Design review of a minibinder against PTS sugar transporter subunit IIB

The starting design was an 80-residue minibinder that sat with its first and third helices against the target, PTS sugar transporter subunit IIB from Pseudomonadota.

Starting design: SEKAMRFAMKALDYAYYALDSAKSPGEIKRAIKILDGYIKILEKILENESDEDVRKHAKDIKEHLKFIKEIREELIRRLQ

Target: MKKIFLCCAAGMSTSMVMNKMKQAAAAQGIAVDIIAVSMDDFERTLPNYDCCLLGPQIKYKFEEFNKKAAAVGKRVAVIDSMDYGMMRGDKILAAALALLDEPSLNK

A model of the two together, with the target as the first chain:
């Protein structure tokens, strides 16, 4: 099962985006574990998850967080601002799956 | 040390929330007023060039302000 975490500012929009991603996964029959955490929890969350998506509100953390994730062989991406603002759960989920080098479970 | 940047993050988070959640004309008008307040404060923050946090994060704060303004304009369009 793929494990994705959203790392965002502690706020109300992050839960909405997480829920839209879960809805998209269910509609596509994809088994995923998706959680949302604050940026302060990035380091303690990273070991237990396969990849991280950053909310556009914390885009300035990308270089720092990507360096930390790369050190343990994991990927980080910033969610597209338009996709985030439009709550495009399917496109955001697809971006996370692309970070995992697609559903061939050769990992 | 990141007080100005954290304020910008919270303002943008509210803007995204309002874009999805404000449905009635009354809700949209209230959201626009709140965004106007955030915009005014952020513009004042950016004028404070002596603040280290502002200098360090000016580009990111300006980018957030741009999106907040774009969301505000979209909410105005929805009233029409």
């Amino acid at each position: 099962m793929k494990k994705i975490f959203l790392c965002c500012a502690a706020g109300m929009s992050t839960s909405m985006v997480m829920n839209k991603m879960k809805q998209a996964a269910a509609a596509q029959g994809i088994a995923v574990d998706i959680i949302a955490v604050s940026m302060d929890d990035f380091e303690r969350t990273l070991p237990n998850y396969d990849c991280c998506l950053l909310g556009p509100q914390i885009k300035y953390k990308f270089e720092e967080f990507n360096k930390k994730a790369a050190a343990v062989g994991k990927r980080v991406a910033v969610i597209d601002s338009m996709d985030y603002g439009m709550m495009r759960g399917d496109k955001i989920l697809a971006a996370a799956l692309a970070l995992l080098d697609e559903p061939s479970l050769n990992k | 040390s990141e007080k100005a940047m954290r304020f910008a993050m919270k303002a943008l988070d509210y803007a995204y929330y309002a874009l999805d959640s404000a449905k009635s004309p009354g809700e949209i008008k209230r959201a626009i007023k709140i965004l106007d307040g955030y915009i005014k404060i952020l513009e004042k923050i950016l004028e404070n060039e002596s603040d280290e946090d502002v200098r360090k994060h000016a580009k990111d704060i300006k980018e957030h302000l741009k999106f907040i303004k774009e969301i505000r304009e979209e909410l105005i369009r929805r009233l029409q």

On the binder's first helix, Asp13 hydrogen-bonded to the target's Met12, Ser13 and Gln57, while Tyr16 lay against target Pro56, Gln57, Tyr84 and Gly85. The third helix reached target Gln57, Lys59 and Ser81, and side chains from both helices gathered around target Tyr60. All structures and binding effects described here were computed predictions, not experimental findings. Each candidate was made by mutating the baseline, the best binder up to that point.

1. In the Leu12 to Lys variant, predicted recognition of the target was far poorer. This first-helix leucine had rested against target Gln57, and with lysine the binder could not be placed reliably. A charge was probably hard to accommodate in that spot, and the baseline kept leucine.

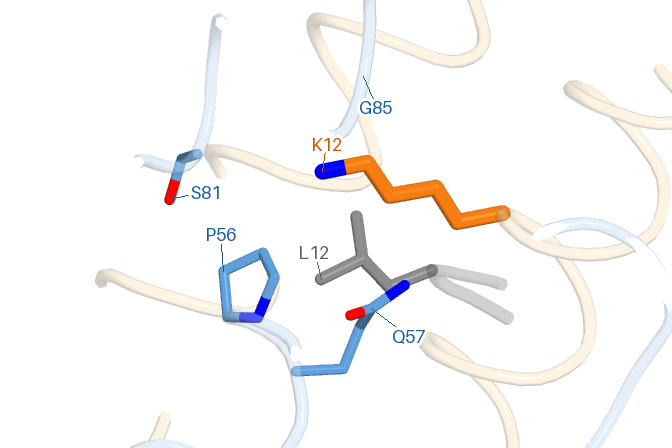
Binder Leu12 to Lys, with the old side chain in gray, the new one in orange, and target Pro56, Gln57, Ser81 and Gly85 in blue. Dashes in these pictures mark polar contacts in a single prediction; some don't hold up in repeat predictions, and the text doesn't count them.

2. In this binder, His64 to Gln reduced predicted binding. From the third helix, histidine had touched target Gln57 and hydrogen-bonded to its backbone. Glutamine can also donate a hydrogen bond, so the ring's shape may have mattered, though the modelled complex was too uncertain to tell. Histidine stayed.

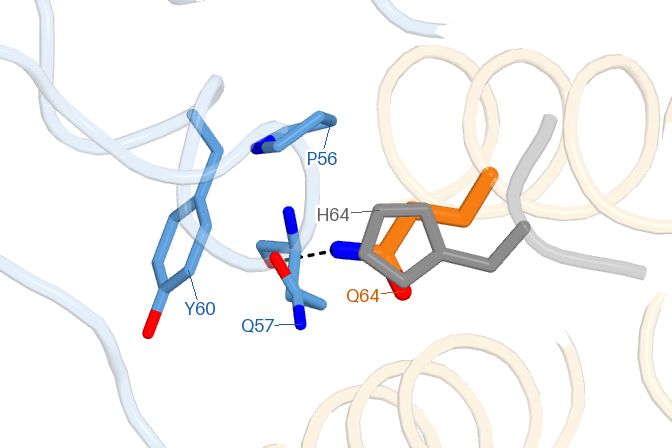
Binder His64 to Gln beside target Pro56, Gln57 and Tyr60.

3. Relative to the baseline, Tyr17 to Asp was predicted to strongly disfavor complex formation. The first-helix tyrosine had covered target Met12 and Met16, and no dependable arrangement emerged with aspartate. A short, charged side chain was presumably a poor partner for the greasy methionines. The mutation was dropped.

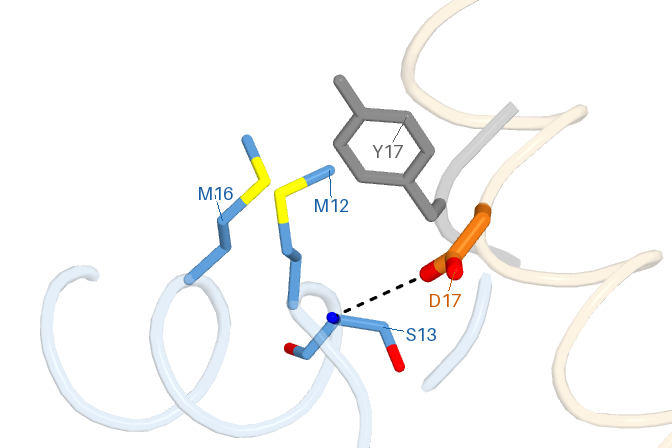
Binder Tyr17 to Asp beside target Met12, Ser13 and Met16.

4. Binding was modelled for Met5 to Glu, Tyr16 to Phe and His64 to Ile, which together hurt it greatly. Methionine had leaned on target Tyr60, tyrosine on the patch around target Tyr84, and histidine had bonded to the backbone of target Gln57. The new contacts could not be established, and no single mutation could be blamed. The baseline stood.

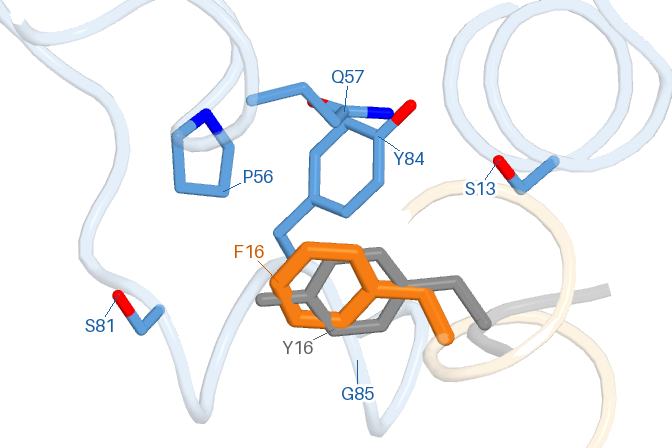
Binder Tyr16 to Phe among target Pro56, Gln57, Tyr84 and Gly85.

5. In the Asp13 to Asn variant, computed recognition was poorer. Aspartate had hydrogen-bonded to the target backbone at Met12 and Ser13 and to the side chains of target Ser13 and Gln57. Asparagine left the binder's placement uncertain. The start of a helix, where target Ser13 sat, often suits a negative charge, which may explain the loss. Aspartate was retained.

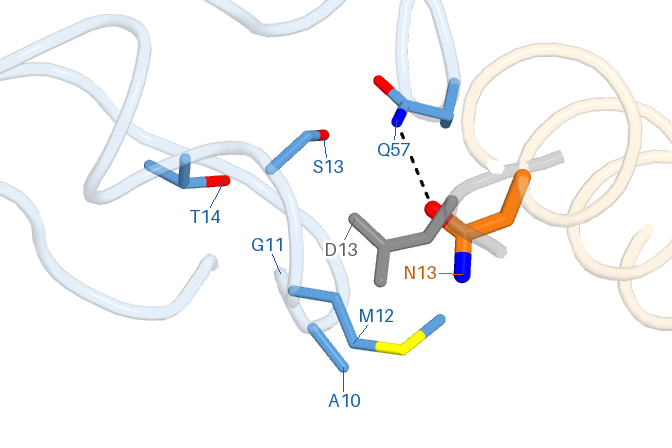
Binder Asp13 to Asn near target Gly11, Met12, Ser13 and Gln57.

6. In this binder, Tyr16 to Phe alone boosted predicted binding and entered the baseline. The ring still met target Pro56, Gln57, Tyr84 and Gly85, perhaps without the cost of burying a hydroxyl. Binder Met9 gained contact with target Ala9, while binder Asp13 traded target Gly11 for Ala10 and lost its bond to the target's Met12 backbone. The result suggested that candidate 4 had suffered from its other mutations.

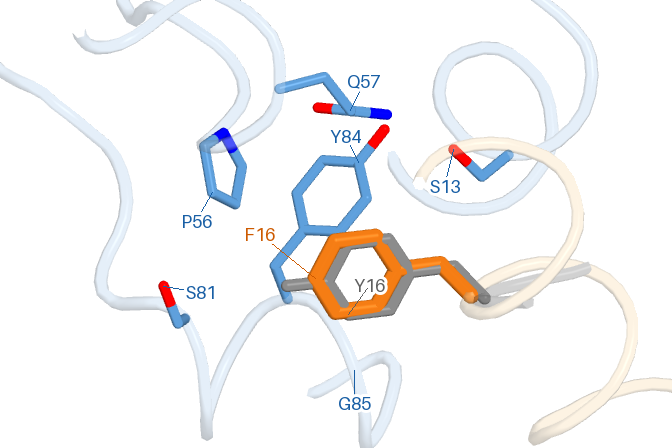
Binder Tyr16 to Phe with target Ser13, Pro56, Gln57, Ser81, Tyr84 and Gly85.

7. Relative to the baseline, Asp20 to Asn was predicted to favor complex formation, and it was carried forward. This first-helix position kept its contacts with target Met16 and Met87 and gained a hydrogen bond to the backbone of target Gly85. That was a plausible cause, since an amide can donate to a carbonyl and a carboxylate cannot. Binder Asp13 also regained its bond to target Met12, while binder Leu19 eased away from target Gly85.

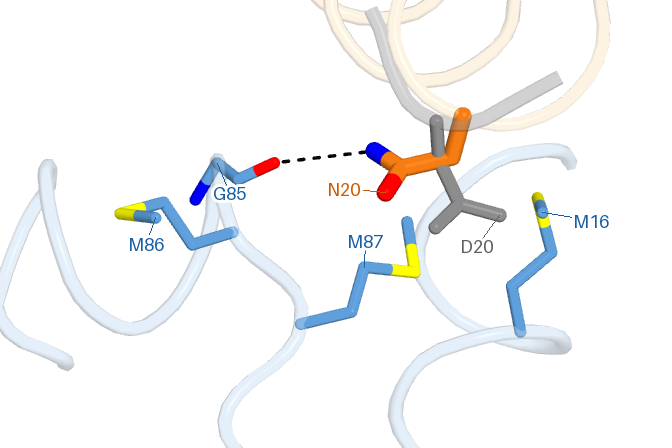
Binder Asp20 to Asn near target Met16, Gly85, Met86 and Met87.

8. Binding was computed for Glu2 to Ile, Met9 to Asn and Leu19 to Thr, which together neither helped nor hurt appreciably. Isoleucine lost the hydrogen bond from the binder's opening loop to target Tyr60. Asparagine made its own bond to that tyrosine but gave up target Met39 and Ile58. Threonine, like leucine, only grazed target Gly85. Gains and losses may have cancelled, and the baseline was unchanged.

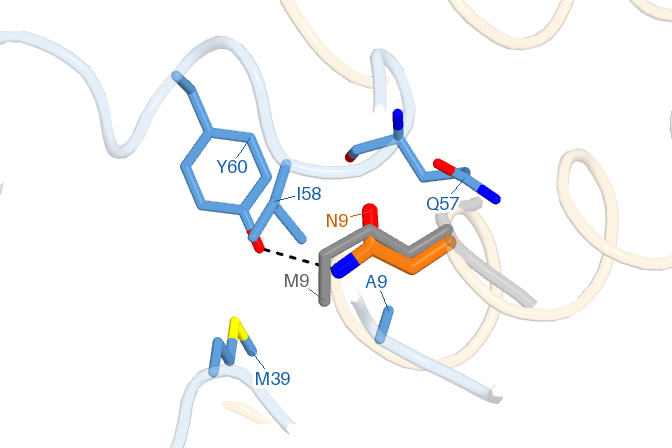
Binder Met9 to Asn among target Ala9, Met39, Gln57, Ile58 and Tyr60.

9. In the Met5 to Phe variant, predicted recognition was much poorer. Both side chains lay against target Tyr60 from the first helix, so the contacts did not explain the drop. A rigid ring may have fitted less well than the flexible methionine, which stayed.

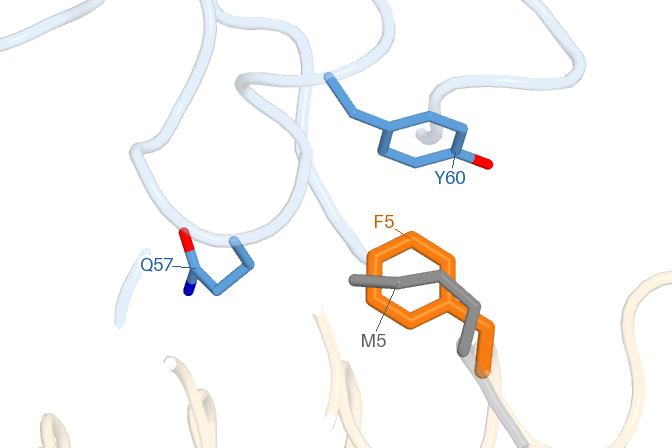
Binder Met5 to Phe beside target Gln57 and Tyr60.

10. In this binder, Glu2 to Asp, Met9 to Gly and Asp60 to Ile together improved predicted binding and became the new baseline. Aspartate kept the hydrogen bond to target Tyr60, nestled against it and added a salt bridge to target Lys61. Isoleucine, on the third helix, reached target Lys59 as well as Tyr60. Glycine surrendered methionine's broad contacts and only brushed target Gln57, against which binder Asp13 now settled. No mutation was tested alone, so the credit belonged to the set.

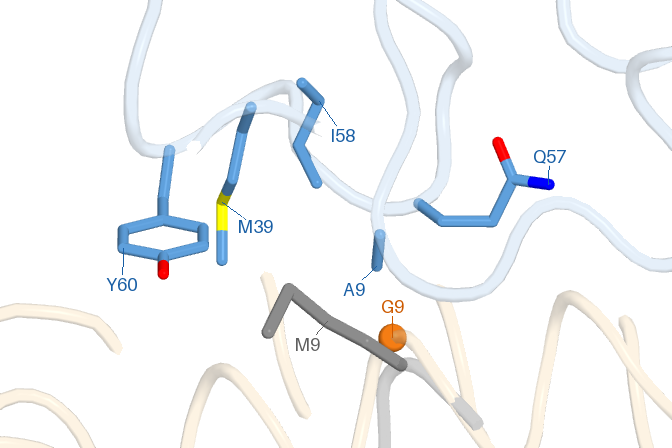
Binder Met9 to Gly among target Ala9, Met39, Gln57, Ile58 and Tyr60.

11. Relative to the baseline, Arg6 to Lys, Asn20 to Gly and Phe67 to Ala were predicted to disfavor complex formation severely. Lysine lost arginine's salt bridge to target Asp40 and its contact with target Met39. Glycine lost target Gly85 and Met87, and alanine no longer reached target Ser81. Binder Asp2 also lost its hydrogen bond to target Tyr60. The damage could not be apportioned, and the set was discarded.

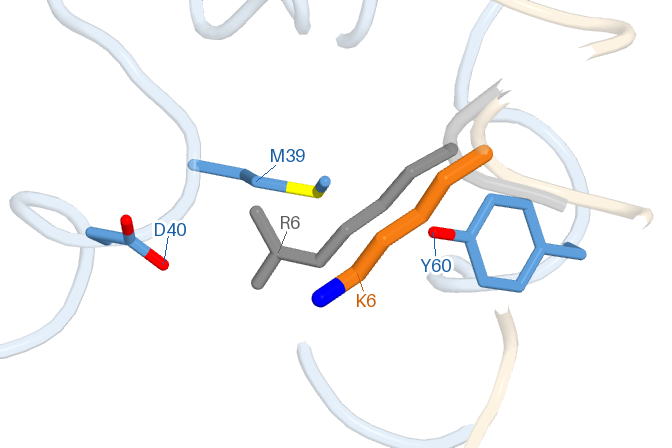
Binder Arg6 to Lys near target Met39, Asp40 and Tyr60.

12. Binding was modelled for Leu19 to Met, which made little difference. Methionine rested on target Gly85, which leucine had scarcely reached, but the closer contact apparently added little. The baseline kept leucine.

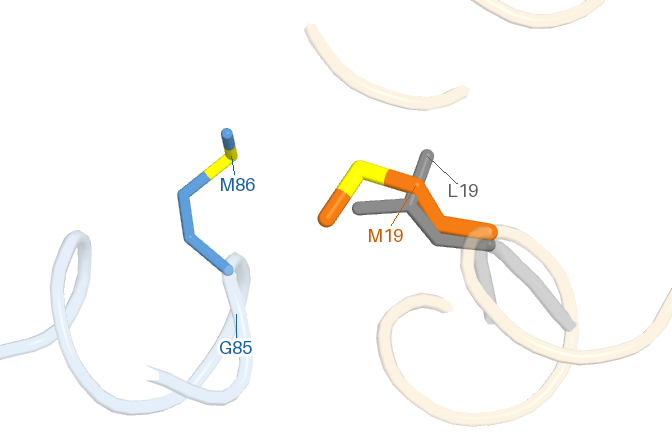
Binder Leu19 to Met beside target Gly85 and Met86.

13. In the Asp13 to Phe variant, recognition was expected to be far poorer. No trustworthy complex emerged. A bulky nonpolar ring could not replace the hydrogen bonds to target Met12, Ser13 and Gln57, and probably crowded the site too, consistent with a larger loss than asparagine had caused. Aspartate remained.

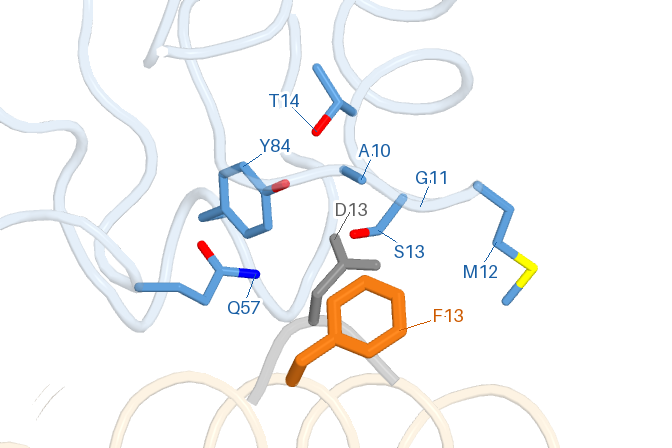
Binder Asp13 to Phe near target Met12, Ser13, Thr14 and Gln57.

14. In this binder, Phe67 to Gln did not appreciably alter predicted binding. On the third helix, the ring's contact with target Ser81 gave way to a hydrogen bond with the same serine, seemingly an even exchange. The mutation was not adopted.

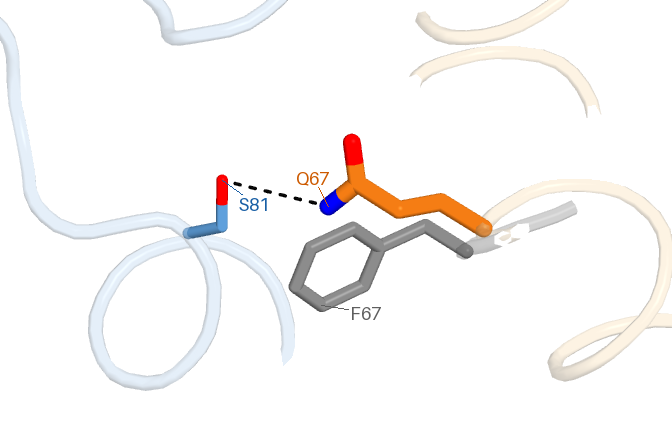
Binder Phe67 to Gln beside target Ser81.

15. Relative to the baseline, Tyr17 to Trp left computed complex formation about the same. Tryptophan kept target Met12 but lost target Met16, while binder Phe67 picked up target Met82. Taken with candidate 3, this suggested that either aromatic ring could supply the nonpolar surface that aspartate lacked. Tyrosine stayed.

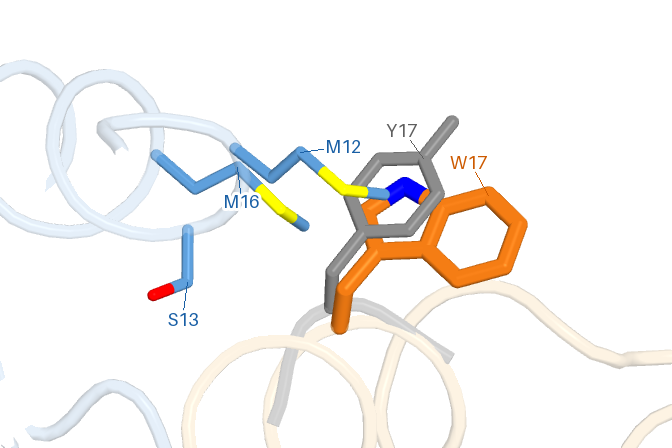
Binder Tyr17 to Trp beside target Met12, Ser13 and Met16.

16. Binding was evaluated for Asp2 to Lys, which was predicted to hurt it. The binder's loop lost its hold on target Tyr60, and the salt bridge to target Lys61 became a close pairing of positive charges. Repulsion probably contributed, and the baseline kept aspartate.

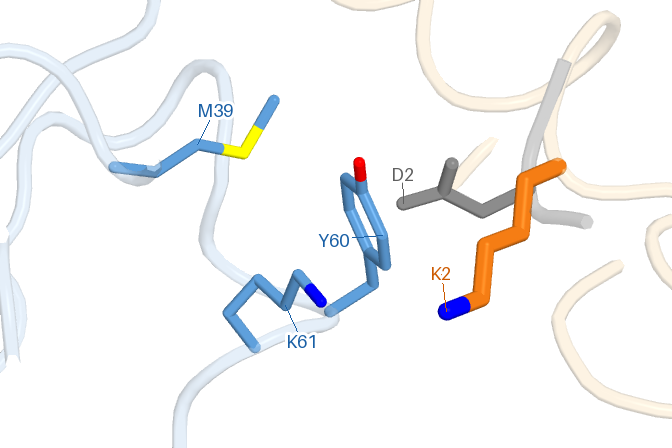
Binder Asp2 to Lys near target Met39, Tyr60 and Lys61.

17. In the variant combining Asp2 to Glu, Lys23 to Glu and Phe67 to Gln, predicted recognition was poorer. Glu2 still paired with target Lys61 but lost target Tyr60 and approached the like charge of target Glu64. Binder position 23, in a loop, made no lasting target contact in either form, and glutamine again bonded to target Ser81. Since Phe67 to Gln alone had been neutral, the glutamates were the likelier causes, though neither was isolated. The baseline stood.

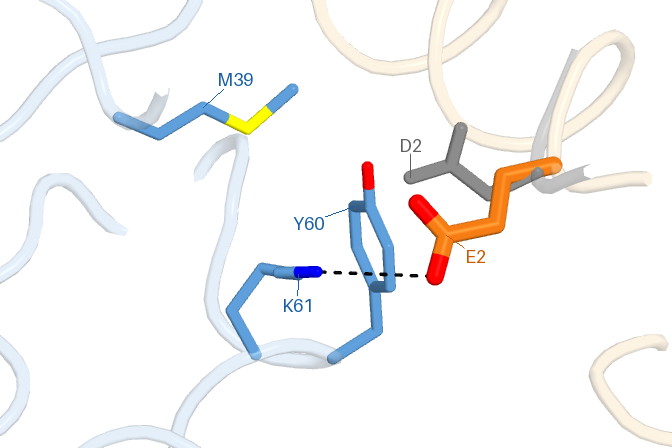
Binder Asp2 to Glu near target Met39, Tyr60 and Lys61.

The best design overall was candidate 10, which carried Glu2 to Asp, Met9 to Gly, Tyr16 to Phe, Asp20 to Asn and Asp60 to Ile. Its predicted binding was far better than that of the starting design, and its interface was modelled with confidence.

Final design: SDKAMRFAGKALDYAFYALNSAKSPGEIKRAIKILDGYIKILEKILENESDEDVRKHAKIIKEHLKFIKEIREELIRRLQ

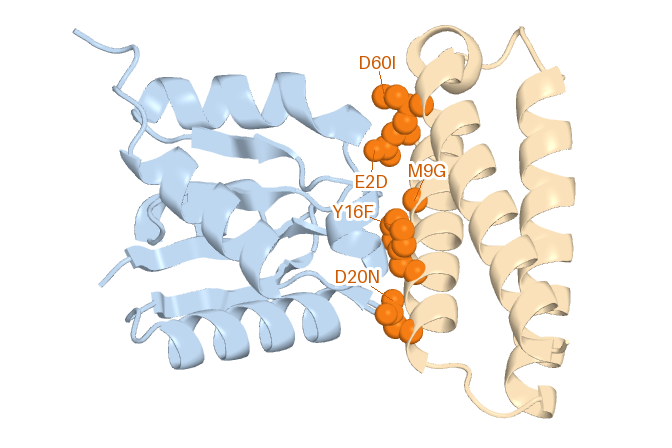
The whole final complex, with the target in pale blue, the binder in pale orange and the side chains that differ from the start as orange spheres.

Against this target, the predictions favored an interface carried mainly by the binder's first helix. They preferred aspartate at 13 facing target Met12 and Ser13, leucine at 12 against target Gln57, phenylalanine at 16 by target Pro56 and Tyr84, an aromatic ring at 17 over target Met12, and asparagine at 20 bonding to the backbone of target Gly85. Histidine at 64 and methionine at 5 also fared better than their replacements. Aspartate at 2, by target Tyr60 and Lys61, was favored over lysine, whereas glycine at 9, isoleucine at 60 and arginine at 6 were supported only by combined mutations. Binder positions 19 and 67 tolerated some variation. The predictions argued against lysine at 12, aspartate at 17, phenylalanine at 5, a positive charge beside target Lys61, and removing the carboxylate at binder position 13.